Researcher: The target is a viral protein with a PD(D/E)XK endonuclease domain, and the binder is an antibody Fv.

Target: MTTNIIGCIAEYKFAVFAMERGLQVSFPLLNTSPYDCIVESKTGLYKIQIKSVKKTRKNNRVFLRHADGKSYKNKDVDFFAVYFERMNGFFIFRYADVKQSVKLDSKKYLKNFNNFALL

Starting design: VH: QVQLVQSGAEVKKPGSSVKVSCKASGGSFSDSIIGWVRQAPGQGLEWVGSVIPEFGITNYARKFQGRVTITADKSSNIAYMELTSLRFEDTAVYYCARGRETDDDSITSFLAGGLEVWGQGTTVTVSS VL: QSALTQPPSASGSPGQSVTISCTGTYNDDRDYYFVSWYQQHAGKVPKLMIFEDSKRPSGVPDRFSGSKSGNTASLTVSGLQAEDEADYYCSSLIISRLITVFGGGTKLTVL

Backbone model:
């Protein structure tokens, strides 16, 4: 199955999880956007980049970069939302709080798991 | 070496609330998961919920959501379980238990490594 | 939610081996992760006998062993002794929902 389908599924899962928690989610019409969706919360509108990790992957490290290895810019992304299929949930990271990669399934990220209140 | 000491037995009327305490001595809660498990007379073990004191993160069994509140005070090493709107079927022994210490940094080993240290249990009797 | 199914009873004679099973009843959420086993003597608090499917805490005799294959975990008590007479519970984390569940328990009788 292609990465485009996997990414699309993760975006729909994000929207469902976020709306269940009272957030509104908007998707750009064109695939040229540097972010995957916008979330509206009590505090504002936030640009979200969505990543996912299949439960069949042995390595839980997720690179928070474009496919070409370039960093996302703070003007283009406010948060990363990483679907961890093994735990059926999203790790939510503020752009400023993370570097180029994170190793999911680490105890230090328990506070980020399904923590949509960060938004 | 760590011991968990729970508050004493309680007799309560239906519709009331109970708050059971669990104090750690000889060690600390702060790096552990604290679970609450109950056992009705003649019945098996039933998960109530848990707290991770370091982060204040709680997880409740679906059966108890809306009626249970689990908290922990890191500075005093005391955890609490409060169950409201008590029913006759809530009559049980309520145990607190501390998760096994592990060097593994993984969430799964931390959450699923088993309950190693158990309190003596607190009998809660609901009768009219 | 998930349920863990155990036989309600098991028995054996001193010196024999007895195996108690623990089977998950649904797999569509998958996330039946790391099985623990607890021993509880009448009137006593539970004691952790096995964690992470097959590991023993310090002080648990090696005649207690655990294994897991697919959705079924097993606790084997070899060299059965009278003091092994107790109730045995399996427990697991449903990782996708971050909830813990217990099996219904197995009463082990030593004949």
């Amino acid at each position: 199955m292609t990465t485009n389908i996997i990414g699309c599924i993760a975006e729909y899962k994000f929207a469902v999880f976020a709306m269940e928690r009272g957030l509104q989610v908007s998707f750009p019409l064109l695939n040229t956007s540097p972010y995957d969706c916008i979330v509206e919360s009590k505090t504002g509108l936030y640009k979200i980049q969505i990543k996912s990790v299949k439960k069949t992957r042995k390595n839980n490290r997720v690179f928070l970069r474009h496919a070409d290895g370039k960093s996302y810019k703070n003007k283009d992304v406010d948060f990363f939302a990483v679907y961890f299929e093994r735990m059926n949930g999203f790790f939510i990271f503020r752009y400023a709080d993370v570097k180029q990669s994170v190793k999911l399934d680490s105890k230090k990220y328990l506070k980020n798991f399904n923590n949509f209140a960060l938004l | 070496q760590v011991q968990l000491v729970q508050s004493g037995a309680e007799v309560k009327k239906p519709g009331s609330s109970v708050k059971v305490s669990c104090k750690a001595s000889g060690g600390s809660f702060s790096d552990s998961i604290i679970g609450w498990v109950r056992q009705a007379p003649g019945q098996g073990l039933e998960w109530v919920g848990s707290v991770i004191p370091e982060f204040g993160i709680t997880n409740y069994a679906r059966k108890f959501q809306g009626r249970v509140t689990i908290t922990a005070d890191k500075s005093s090493n005391i955890a609490y379980m409060e169950l409201t709107s008590l029913r006759f079927e809530d009559t049980a022994v309520y145990y607190c238990a501390r998760g096994r210490e592990t060097d593994d940094d993984s969430i799964t080993s931390f959450l699923a490594g088993g309950l190693e240290v158990w309190g003596q249990g607190t009998t809660v009797t609901v009768s009219s | 939610q998930s349920a863990l199914t155990q036989p309600p009873s098991a028995s054996g004679s001193p010196g024999q081996s007895v195996t108690i099973s623990c089977t998950g009843t649904y797999n569509d959420d998958r996330d039946y992760y790391f099985v623990s086993w607890y021993q509880q003597h009448a009137g006593k608090v539970p004691k952790l006998m096995i964690f992470e499917d097959s590991k023993r805490p310090s002080g648990v005799p090696d005649r207690f062993s655990g294994s897991k294959s697919g959705n079924t975990a097993s606790l084997t008590v070899s060299g059965l002794q009278a003091e092994d007479e107790a109730d045995y519970y399996c427990s697991s984390l449903i990782i996708s929902r971050l909830i813990t569940v217990f099996g219904g328990g197995t009463k082990l009788t030593v004949l």

Numbering runs sequentially along each chain. H: and L: mark the heavy and light chains, and residues without a prefix belong to the target. What does the site look like?

Modeller: It combines helical residues Glu85 to Met87, Leu110 and Lys111, strand residues such as Asn88 and Phe91, and loop residues including Leu104 to Tyr109, Phe113 and Asn114. The starting design meets it with CDR-H2, CDR-H3 and CDR-L3. All structures and outcomes here are computed, and none is measured.

Researcher: What happens with L:Leu98 to Ile, in CDR-L3?

Modeller: The variant is predicted to bind better and becomes the working design. The leucine rests against Phe113, whereas the isoleucine only grazes Leu110. Nearby, L:Ser96 gains a backbone hydrogen bond to Asn114, so the benefit may come from how the branched side chain settles the loop.

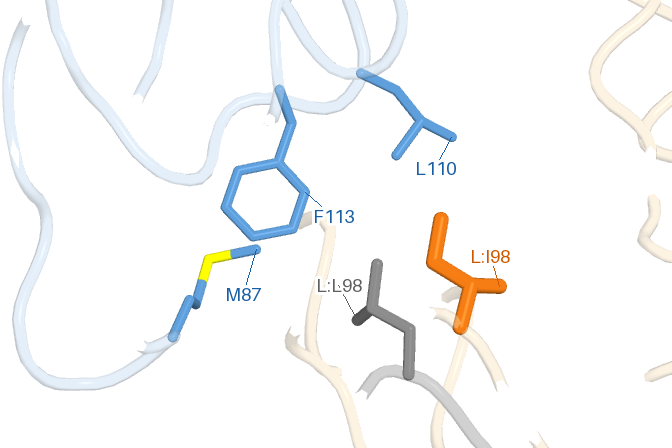
L:Leu98 to Ile beside Met87, Leu110 and Phe113, with the old side chain gray, the new one orange and target residues blue. In every panel, a dashed line is a polar contact in that particular model; a bond that most other predictions lack is treated as absent in the text.

Researcher: What about H:Asp31 to Gly, in CDR-H1?

Modeller: This is predicted to bind better, and the edit is carried forward. Neither residue keeps a steady contact with the target, although H:Asp105 now packs against Ser106. Removing a charge or freeing the backbone could act indirectly, but the contacts don't establish why it helps.

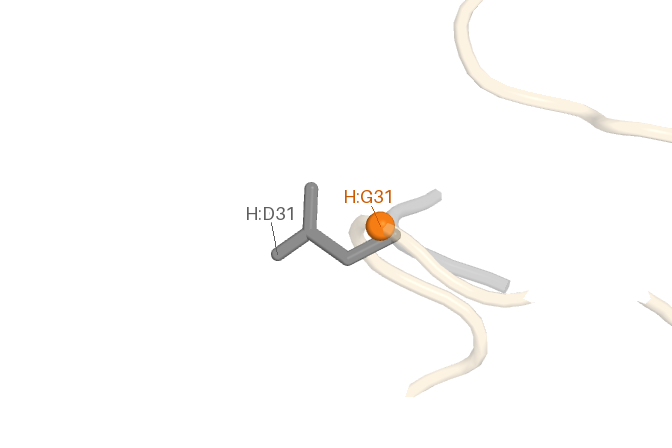
H:Asp31 to Gly, with no target residue close enough to be drawn.

Researcher: And H:Ile57 to Gly, in CDR-H2?

Modeller: That variant is predicted to bind worse, so the isoleucine stays. It lies against Leu110, and glycine has no side chain to take its place. H:Asp105 also trades its backbone-to-backbone hydrogen bond with Lys107 for one from its side chain. The likelier cost is the lost hydrophobic cover on Leu110.

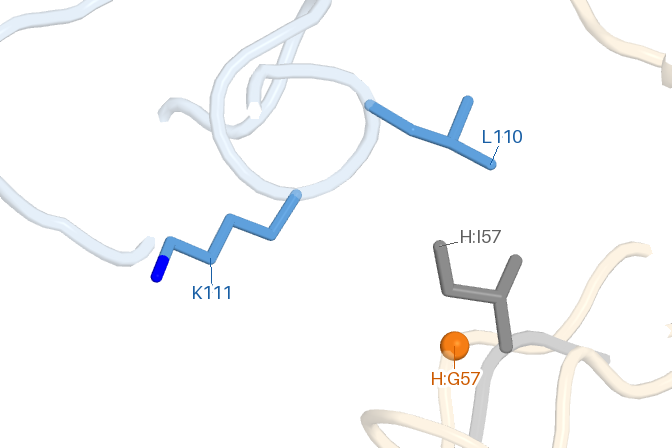
H:Ile57 to Gly, shown with Leu110 and Lys111.

Researcher: How does L:Tyr32 to Ile, in CDR-L1, fare?

Modeller: Predicted binding is about the same, and the working design keeps its tyrosine. The ring packs on Arg86, while isoleucine packs on Met87 instead, and L:Ser96 loses its contact with Asn88. The old and new contacts seem to be worth roughly the same.

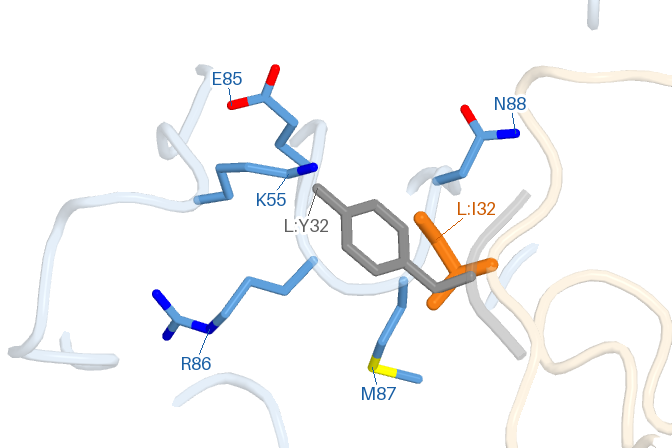
L:Tyr32 to Ile, shown with Lys55, Glu85, Arg86, Met87 and Asn88.

Researcher: What does its neighbor do, with L:Asp31 to Asn?

Modeller: The variant is expected to bind worse and is dropped. Both residues just brush Asn88, and H:Phe55 gains a contact with Lys107, so the contacts don't explain the loss. Asparagine keeps the shape but removes the negative charge, which may matter near a site rich in lysine and arginine.

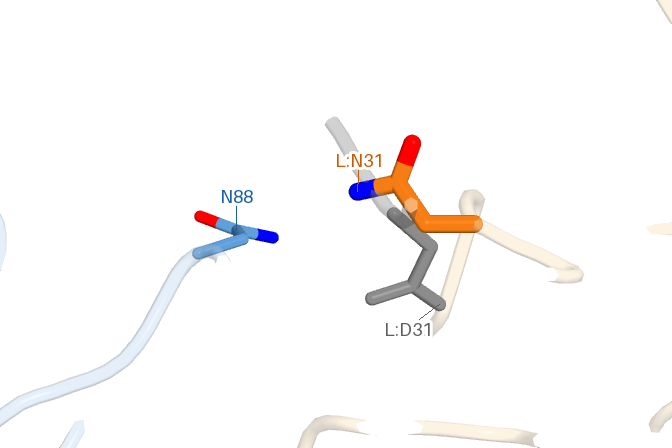
L:Asp31 to Asn, shown with Asn88.

Researcher: What comes of H:Asp105 to Tyr, in CDR-H3?

Modeller: It is predicted to bind far worse, so aspartate remains. The aspartate packs against Ser106 and hydrogen-bonds to it, while its backbone pairs with that of Lys107. With tyrosine, the binder cannot be placed reliably, leaving no new contacts to interpret. A short, acidic side chain probably suits this lysine-bearing loop much better than a bulky ring.

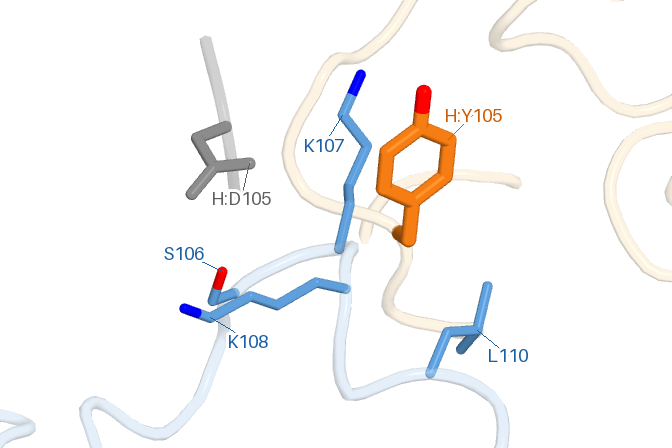
H:Asp105 to Tyr, with the variant laid onto the earlier design's pose beside Ser106, Lys107, Lys108 and Leu110.

Researcher: Back in CDR-H2, what about H:Phe55 to Leu?

Modeller: Leucine is predicted to bind worse, and phenylalanine is retained. Both pack on Leu110, and H:Asp105 even gains a hydrogen bond to the Lys107 backbone. The contacts alone don't account for the drop, though the broad aromatic ring may cover Leu110 more fully.

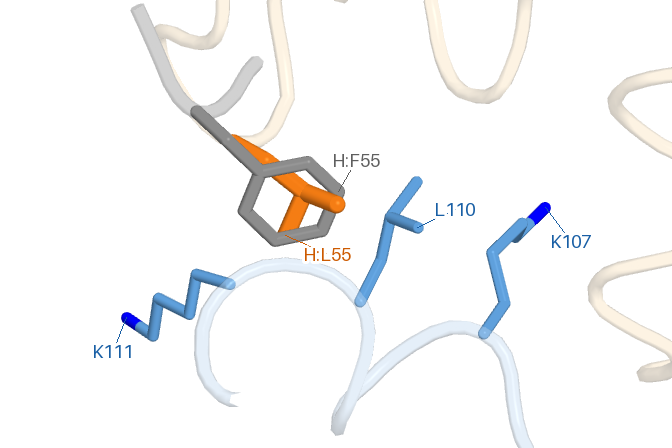
H:Phe55 to Leu, shown with Lys107, Leu110 and Lys111.

Researcher: How does H:Ile107 to Tyr, in CDR-H3, turn out?

Modeller: The variant is predicted to bind far worse and is set aside. The isoleucine nestles among Met87, Phe91, Asp105, Ser106 and Leu110, and its backbone hydrogen-bonds to the target's Asp105. The tyrosine variant has no dependable binding arrangement. I infer that this largely hydrophobic pocket has little room for a long ring with a polar tip.

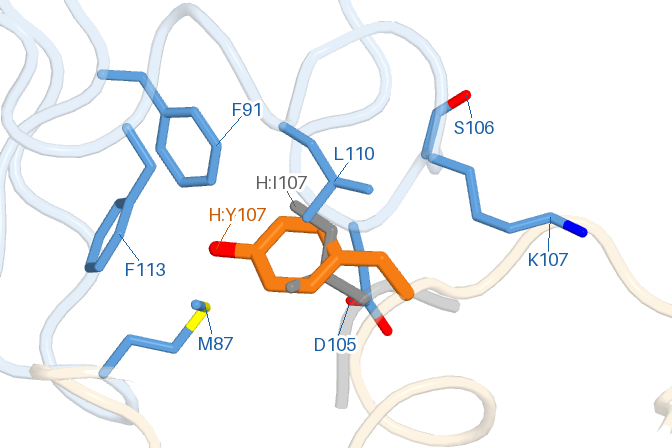
H:Ile107 to Tyr, shown with Met87, Phe91, Asp105, Ser106, Lys107, Leu110 and Phe113.

Researcher: And next door, H:Ser106 to Gly?

Modeller: Here the design is predicted to bind worse, so serine stays. Its hydrogen bond to the target's Asp105 disappears, leaving glycine in only faint contact with Asp105 and Lys107. H:Thr108 also loses its side-chain hydrogen bond to Asp105. The serine hydroxyl seems to support a small polar network, which a more flexible loop may hold less well.

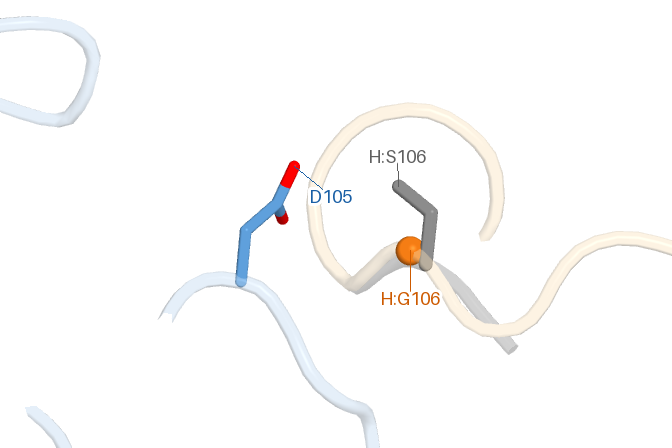
H:Ser106 to Gly, shown with the target's Asp105.

Researcher: What does H:Ile107 to Lys do?

Modeller: It is predicted to bind far worse, and the working design is unchanged. Isoleucine's snug fit against Met87, Phe91 and Leu110 gives way to a complex too uncertain to read. Burying a charge there is probably costly, even with the target's Asp105 close by. Together with the tyrosine result, this suggests a pocket suited to a compact, nonpolar side chain.

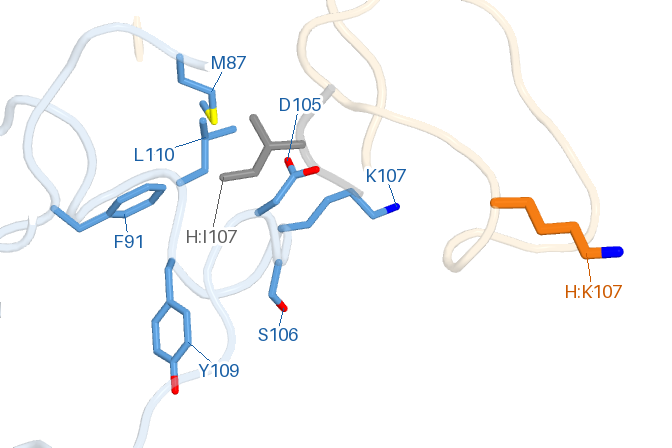
H:Ile107 to Lys, with the variant laid onto the earlier design's pose beside Met87, Phe91, Asp105, Ser106, Lys107, Tyr109 and Leu110.

Researcher: In CDR-L3, what about L:Ser96 to Lys?

Modeller: That variant is predicted to bind far worse, so it is not kept. The backbone hydrogen bond to Asn114 survives, but serine's packing on Asn88 is gone. That seems a small change for so large a loss. A long, positive side chain may fit poorly here or be repelled by the basic surface.

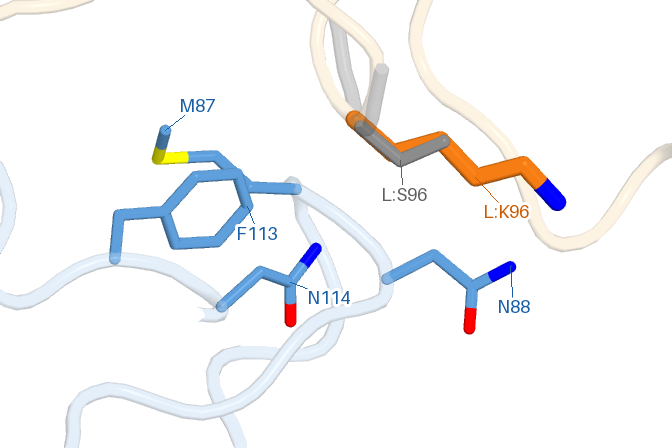
L:Ser96 to Lys, shown with Met87, Asn88, Phe113 and Asn114.

Researcher: What is the effect of H:Ile52 to Arg, in CDR-H2?

Modeller: With arginine, the design is predicted to bind far worse, and isoleucine remains. Both touch Leu110, but the surroundings rearrange. H:Ile57 moves from Leu110 to Lys111, and H:Asp105 loses its backbone pairing with Lys107, which instead forms hydrogen bonds with the backbones of H:Thr102 and H:Asp104. The large, charged group appears to disturb the hydrophobic cluster around Leu110, and the new bonds don't compensate.

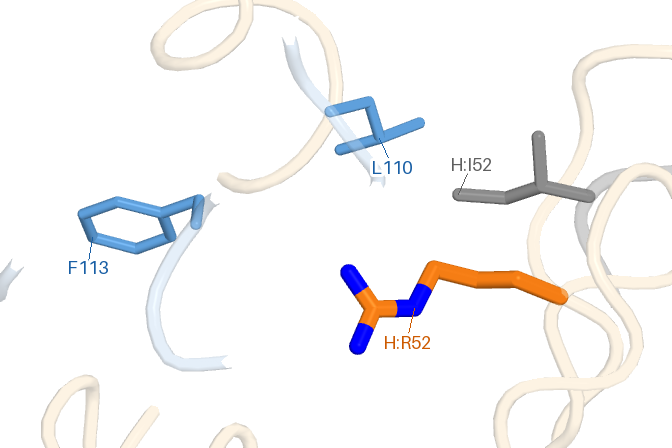
H:Ile52 to Arg, shown with Leu110 and Phe113.

Researcher: And L:Ile95 to Met, in CDR-L3?

Modeller: Predicted binding is essentially unchanged, so the edit is not adopted. Methionine keeps the contact with Met87 and also reaches Arg86. H:Phe55 picks up Lys107 and Lys108, and H:Thr108 hydrogen-bonds to Arg86. However, H:Ser106 and H:Ile107 each lose a hydrogen bond to the target's Asp105, and H:Asp105 stops packing on Ser106. Gains and losses appear to cancel.

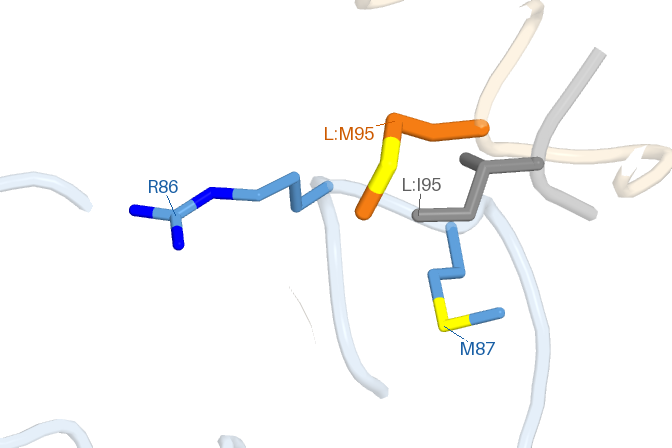
L:Ile95 to Met, shown with Arg86 and Met87.

Researcher: What happens with H:Thr108 to Ile, in CDR-H3?

Modeller: The variant is predicted to bind better and becomes the working design. Threonine hydrogen-bonds to the target's Asp105 through both backbone and side chain. Isoleucine keeps the backbone bond and packs on Arg86, Met87 and Asp105. H:Ile107 also gains contact with Lys107, while H:Asp105 now bonds to the Lys107 backbone through its side chain instead of its own backbone. Isoleucine branches like threonine, so it plausibly preserves the loop's shape while adding packing worth more than the lost hydroxyl.

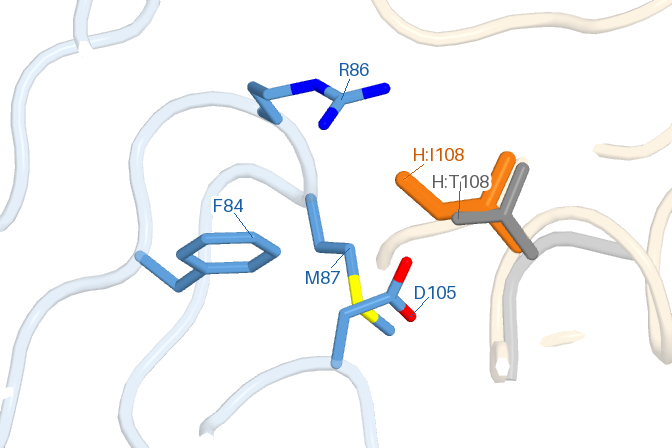
H:Thr108 to Ile, shown with Phe84, Arg86, Met87 and Asp105.

Researcher: Which design is best overall?

Modeller: The one combining L:Leu98 to Ile, H:Asp31 to Gly and H:Thr108 to Ile. It is predicted to bind far better than the starting design, and its interface is modelled with confidence.

Final design: VH: QVQLVQSGAEVKKPGSSVKVSCKASGGSFSGSIIGWVRQAPGQGLEWVGSVIPEFGITNYARKFQGRVTITADKSSNIAYMELTSLRFEDTAVYYCARGRETDDDSIISFLAGGLEVWGQGTTVTVSS VL: QSALTQPPSASGSPGQSVTISCTGTYNDDRDYYFVSWYQQHAGKVPKLMIFEDSKRPSGVPDRFSGSKSGNTASLTVSGLQAEDEADYYCSSLIISRIITVFGGGTKLTVL

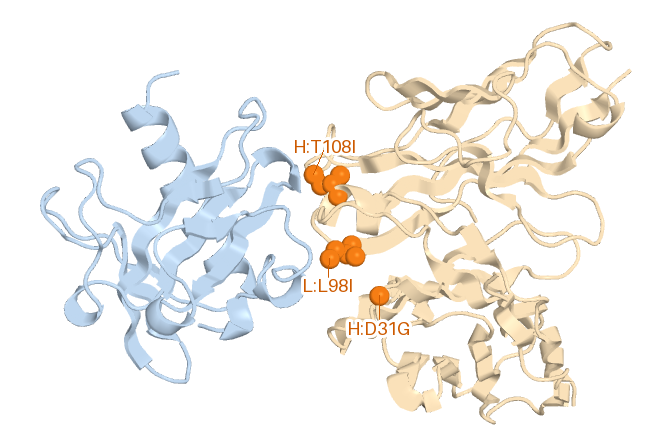
The whole final complex, with the target pale blue, the binder pale orange and the side chains that differ from the start as orange spheres.

Researcher: So what does this target want from a binder?

Modeller: The predictions favor a hydrophobic core held by polar contacts. Compact, nonpolar H:Ile107 fills the pocket lined by Met87, Phe91 and Leu110, and H:Ile108 extends the packing toward Arg86. H:Ile52, aromatic H:Phe55 and H:Ile57 cover Leu110, joined by H:Phe110, which is untested. Short, polar H:Asp105 and H:Ser106 hydrogen-bond to the target's Asp105 to Lys107 stretch.

On the light chain, the predictions favor a small serine at L:96, against Asn88 and Asn114, and an acidic residue at L:31, while L:32 and L:95 tolerate the hydrophobic alternatives tried. Isoleucine at L:98 and glycine at H:31 seem to help indirectly. The predictions argue against positive charges at H:52, H:107 and L:96, bulky rings at H:105 and H:107, and trimming the side chains at H:55, H:57 or H:106.